Point mutations in a minibinder against a histidine kinase

The target is a histidine kinase, possibly a single domain of it: MLDREALVESYRGQLQVVLESKVEEFQMFGYDRVTDDDIWKFLKVKKWKKIDSDVRLYELVNDVLTVTANEYMTYLTVEAYQAPLWSFDEYENK

The starting minibinder is: SVEATKAAAREQLGKKVADPDKLIEIILGFIAAVKNGKMDDKEAKSFLEALLKKVQDAPPPQQLLINSFKQAIKVVEKYGS

In silico complex, binder last:
Amino acid sequence: MLDREALVESYRGQLQVVLESKVEEFQMFGYDRVTDDDIWKFLKVKKWKKIDSDVRLYELVNDVLTVTANEYMTYLTVEAYQAPLWSFDEYENK
Amino acid sequence: SVEATKAAAREQLGKKVADPDKLIEIILGFIAAVKNGKMDDKEAKSFLEALLKKVQDAPPPQQLLINSFKQAIKVVEKYGS
């Protein structure tokens, strides 16, 4: 595996426990429909777009631990505002 | 396991220079242990606070690790409430 997407996905298992913790954190703020896949997609789009093979596990863990509900909601708001054809759930494989 | 994570934490506390990769594995291990009810949250917090102090006192302090330990402490506190 030599592409960025496969590199990031190879870390998913190691990060799963902190992803699940983040989902529970968001649920406490009232975001009951956010899933680990949603947060994972956010991280890939916003934090890990330029990631390469020099990445370290502790960097990724920190990114997951420090994402806030406000940051995530800002991302969703910007996406919705910039999409004239409102396709809020454009990926069916969620 | 919980016992392996505690042993790793004690090992890192005894070193002059802690290993960032090992420290993060310890964080993941304690979060998993507390989340799954295998470890008391106050005990996990005690280990995490000792390691945080070590990272804060390191020359130079690594802000990324400091942030990760602070967030990990909040996570285990959440599961213990």
């Amino acid at each position: 595996m030599l592409d960025r997407e496969a590199l990031v996905e190879s870390y998913r298992g190691q990060l799963q426990v902190v992803l699940e913790s983040k989902v529970e954190e968001f649920q406490m703020f009232g975001y009951d429909r956010v899933t680990d896949d949603d947060i994972w997609k956010f991280l890939k789009v916003k934090k890990w777009k330029k990631i390469d093979s020099d990445v370290r596990l502790y960097e990724l863990v920190n990114d997951v631990l420090t994402v806030t509900a406000n940051e995530y909601m800002t991302y969703l708001t910007v996406e919705a505002y910039q999409a004239p054809l409102w396709s809020f759930d454009e990926y069916e494989n969620k | 396991s919980v016992e392996a994570t505690k042993a790793a934490a004690r090992e890192q506390l005894g070193k002059k220079v802690a290993d960032p990769d090992k420290l993060i594995e310890i964080i993941l291990g304690f979060i998993a242990a507390v989340k799954n009810g295998k470890m008391d949250d106050k005990e996990a917090k005690s280990f995490l606070e000792a390691l945080l102090k070590k990272v804060q006192d390191a020359p130079p302090p690594q802000q990324l690790l400091i942030n990760s330990f602070k967030q990990a402490i909040k996570v285990v506190e959440k599961y213990g409430s």

All structures and outcomes here are computed predictions, judged at the binding interface rather than measured.

We begin with L28F in the binder, and the predicted verdict is a large impairment of binding. L28, on helix 2, rests against a hydrophobic patch of target V17, V18 and V61. With phenylalanine there, the binder cannot be placed on the target with any confidence. Perhaps the rigid ring is too bulky for the space among the valines. Leucine stays.

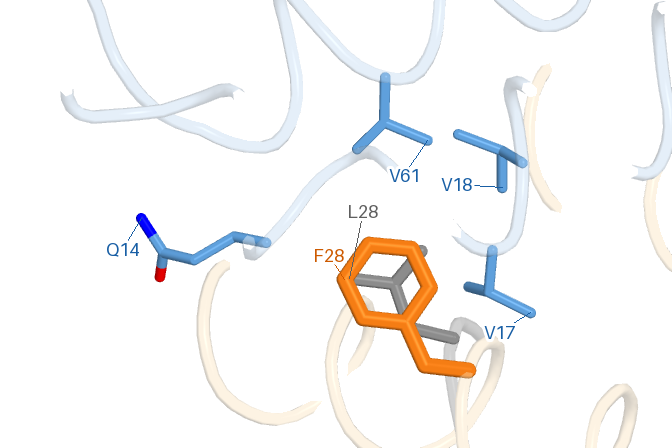
L28F beside target Q14, V17, V18 and V61, with the old side chain gray, the new one orange and target residues blue. Only one of the repeated predictions is pictured each time, with dashes for its possible hydrogen bonds; a bond that most other predictions lack is treated as absent in the text.

The D21W variant looks like a far worse binder than the parent sequence in the prediction. D21, also on helix 2, forms a salt bridge with target R56, whereas the variant has no reliable binding mode. Losing the charge and adding bulk could both contribute, and the mutation is dropped.

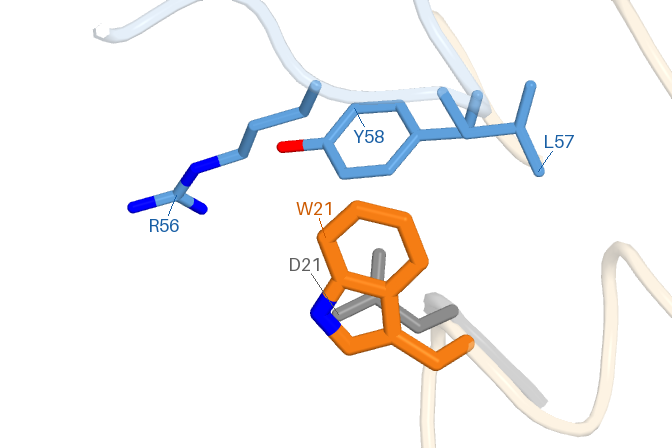
D21W with target R56, L57 and Y58.

With I24W, the modelled grip on the target is far looser. Both side chains reach from helix 2 to target L57, Y58 and V61, but elsewhere binder K35 stops packing against target E20. The large indole may keep the helix from seating properly. The parent sequence is unchanged.

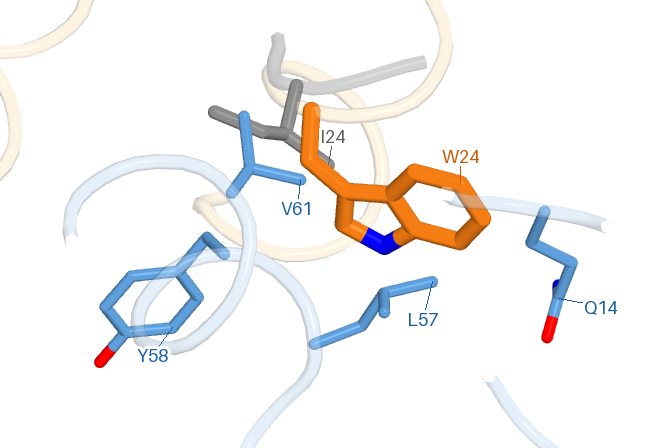
I24W with target Q14, L57, Y58 and V61.

For N67S, the computed consequence for complex formation is a gain. On helix 4, the asparagine only grazes target N62, while serine hydrogen-bonds to it. The backbone of binder L64 also gains a hydrogen bond to N62, so the shorter side chain probably lets this stretch settle against the target. N67S joins the parent sequence.

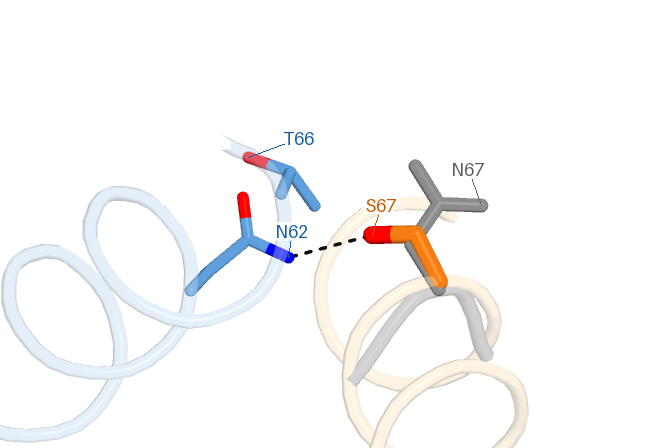
N67S with target N62 and T66.

Adding K78T should leave binding about the same. In the current parent sequence, this lysine near the end of helix 4 just brushes target E25, and threonine lies against target M28 instead. One modest contact seems to replace another, and K78 is retained.

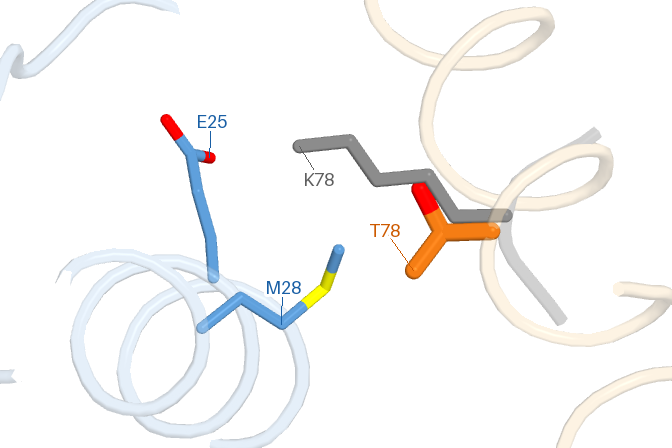
K78T with target E25 and M28.

If D21F is introduced, binding is predicted to suffer badly. The aspartate now both pairs with target R56 and hydrogen-bonds to the backbone of target L57 and Y58. Phenylalanine merely skims R56. A ring cannot stand in for a carboxylate at backbone NH groups, which likely adds to the cost of the lost salt bridge. D21 stays.

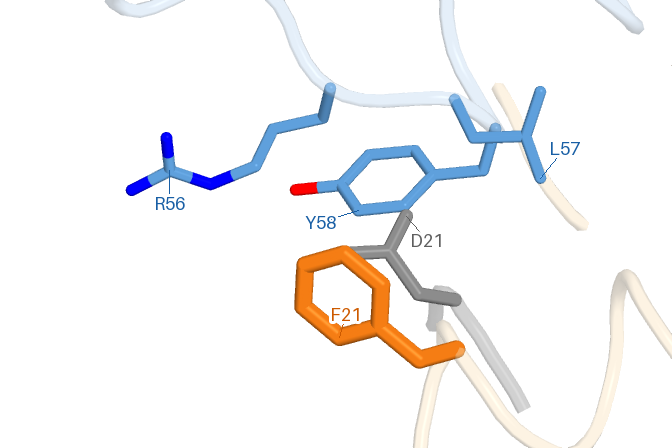
D21F with target R56, L57 and Y58.

The D21P variant is modelled as a much poorer binder than the parent sequence. Proline makes no lasting contact with the target, and a new salt bridge from binder K78 to target E25 does not compensate, so the mutation is discarded. Since a small residue fails here as the aromatics do, the missing carboxylate is the likeliest common cause.

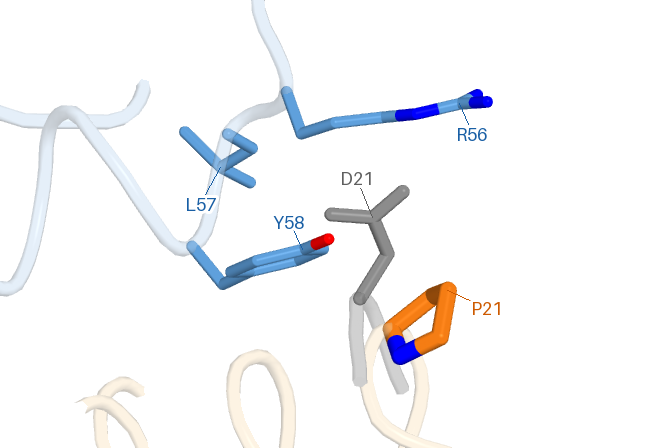
D21P with target R56, L57 and Y58.

I24W comes up again, now alongside S67, and its predicted hold is far looser. Isoleucine contacts target L57, Y58 and V61, while tryptophan keeps L57 and Y58 but loses V61. That suggests a ring too large to sit down into this patch, and it is again set aside.

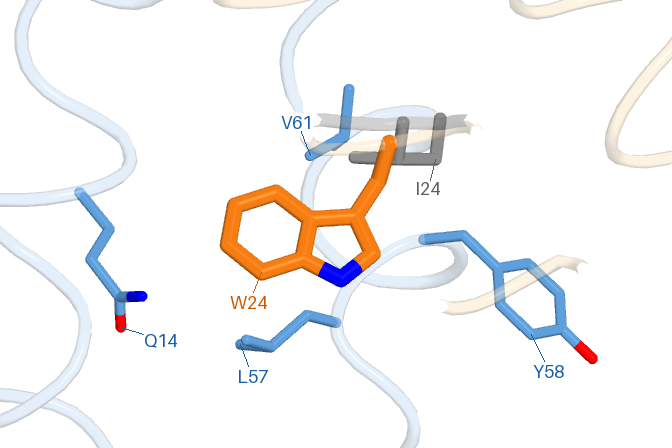
I24W in the S67 background, with target Q14, L57, Y58 and V61.

K35A brings a computed loss in complex formation. From late in helix 2, the lysine forms salt bridges with target E20 and E24, and alanine has no persistent contact at all. This acidic patch appears to reward a long, positively charged side chain, and the lysine is kept.

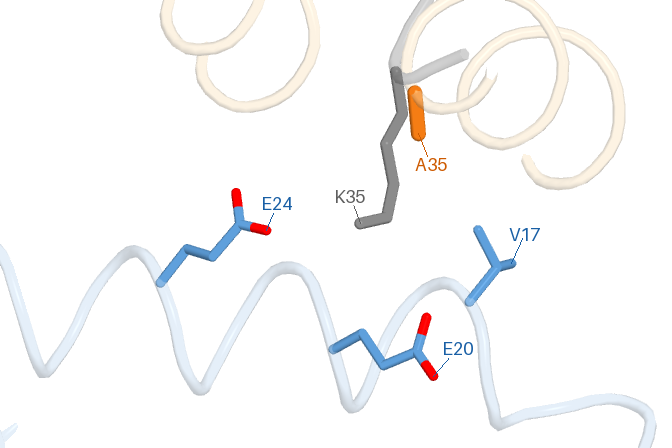
K35A with target V17, E20 and E24.

Putting N36E into the binder is expected to make little difference. Although it sits next to K35 on helix 2, neither the asparagine nor the glutamate engages the target consistently, which probably explains the indifference to charge. The mutation is not carried forward.

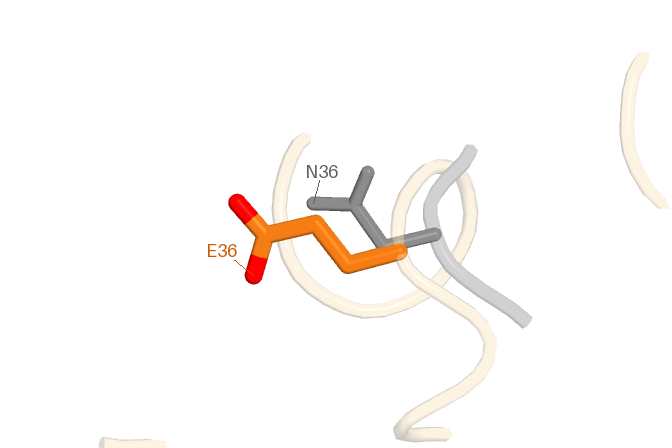
N36E, with no target residue near enough to draw.

With I24A, the predicted verdict is an improvement. Alanine still packs against target L57, Y58 and V61, and binder D21 now packs against target R56 as well as pairing with its charge. A methyl group may let helix 2 lie closer, which would also fit the poor showing of tryptophan, and alanine is a good helix former besides. The parent sequence becomes I24A/N67S.

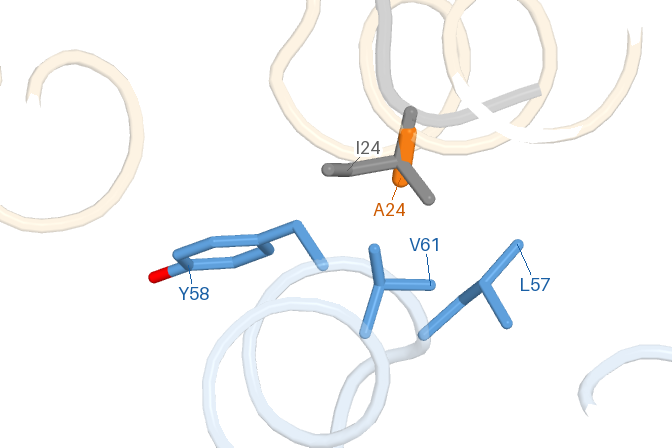
I24A with target L57, Y58 and V61.

The S68F variant looks, as modelled, like a far worse binder. This helix 4 serine hydrogen-bonds to target N62, whereas phenylalanine spreads over target Y58, V61, N62 and L65. Binder L28 gains contact with target Q14 and L57, and binder I31 with target V17. However, the hydrogen bonds to N62 from binder S67, S68 and the L64 backbone all disappear, and binder A24 loses target V61. The extra packing apparently cannot pay for that polar network, so serine stays.

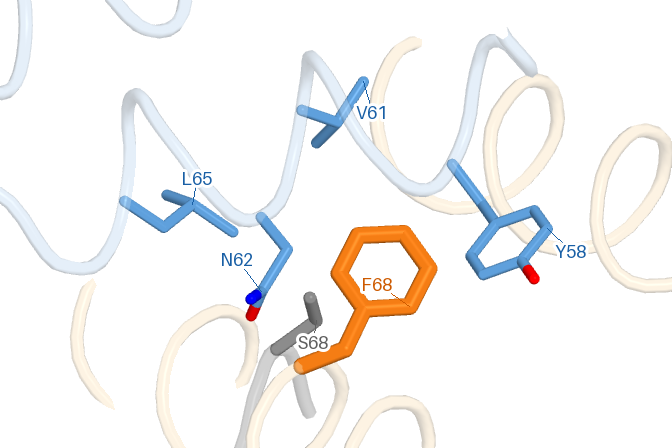
S68F with target Y58, V61, N62 and L65.

The computed grip of D19M is about as tight as before. This loop aspartate has only a glancing contact with target R56, and methionine has no stable one. Unlike D21, it seems to add little through its charge. The parent sequence stands.

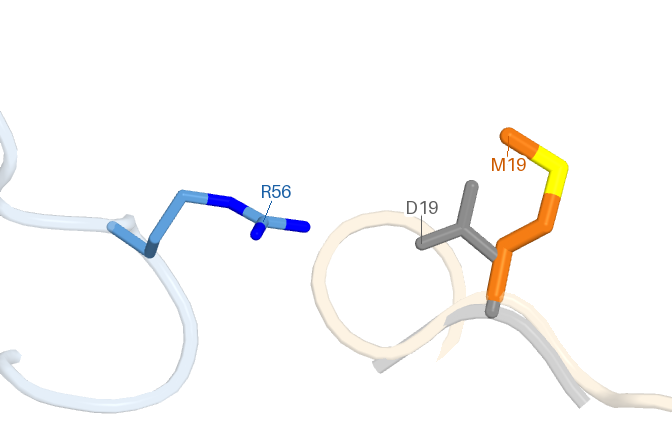
D19M with target R56.

For I31Q, the prediction is essentially no difference in complex formation. Isoleucine, on helix 2, lightly touches target V17, V18 and L65, and glutamine does the same while also grazing target S21. Binder L28 picks up target L57, and binder Y79 trades packing against S21 for a hydrogen bond to it. These small shifts seem to balance, and I31 remains.

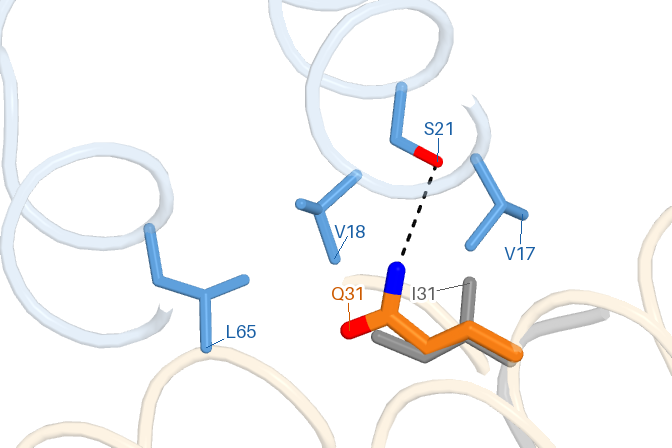
I31Q with target V17, V18, S21 and L65.

Adding A24K is expected to weaken binding greatly. Alanine nestles against target L57, Y58 and V61, but the lysine variant yields no trustworthy arrangement of the complex. A long, charged side chain presumably suits this close hydrophobic spot poorly, and alanine is kept.

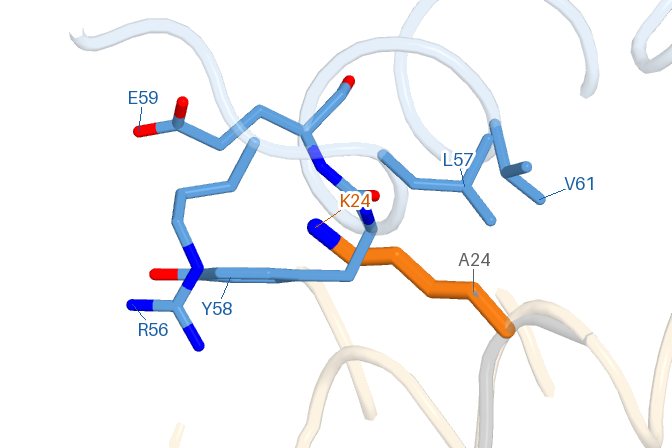
A24K laid onto the pose of the parent sequence, with target R56, L57, Y58, E59 and V61.

If E25S is introduced, predicted binding hardly changes. Glutamate and serine alike make only faint contact from helix 2 to target L57, so the position looks peripheral. This round leaves the parent sequence as it is.

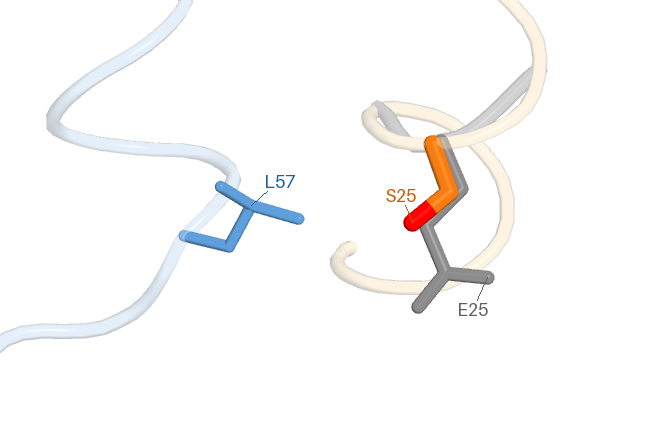
E25S in the binder, with target L57.

The best design overall is I24A/N67S, predicted to bind far better than the start: SVEATKAAAREQLGKKVADPDKLAEIILGFIAAVKNGKMDDKEAKSFLEALLKKVQDAPPPQQLLISSFKQAIKVVEKYGS

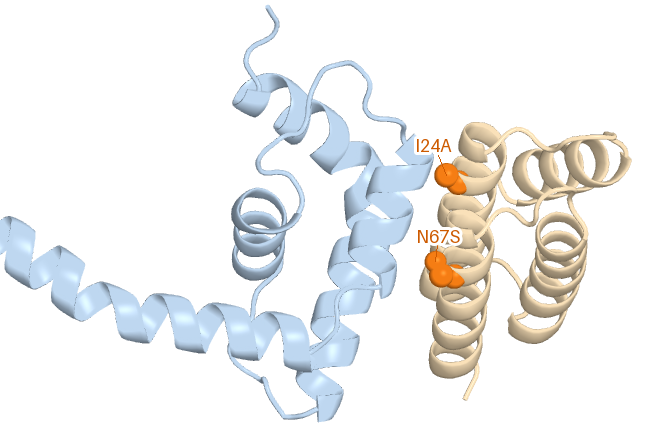
The final complex, with the target pale blue, the binder pale orange and the side chains changed by I24A/N67S as orange spheres.

On binder helix 2, the predictions favor aspartate at 21 for target R56 and the backbone of L57 and Y58, and a small alanine at 24 against target L57, Y58 and V61. They favor leucine at 28 for the target's valine patch and lysine at 35 for its E20 and E24. On helix 4, they favor serines at 67 and 68, which join the L64 backbone in hydrogen-bonding to target N62.

Other contacts go untested by mutation: binder P20, L64 and L65 pack against target Y58, binder Q71 meets target L65, and binder Y79 engages target S21 and E24. Binder positions 19, 25, 31, 36 and 78 each tolerate the one replacement tried. The predictions argue against aromatic rings at 21, 24, 28 or 68, lysine at 24, and removing the charge at 21 or 35. Added hydrophobic contact looks like a poor trade when it costs the hydrogen bonds to target N62.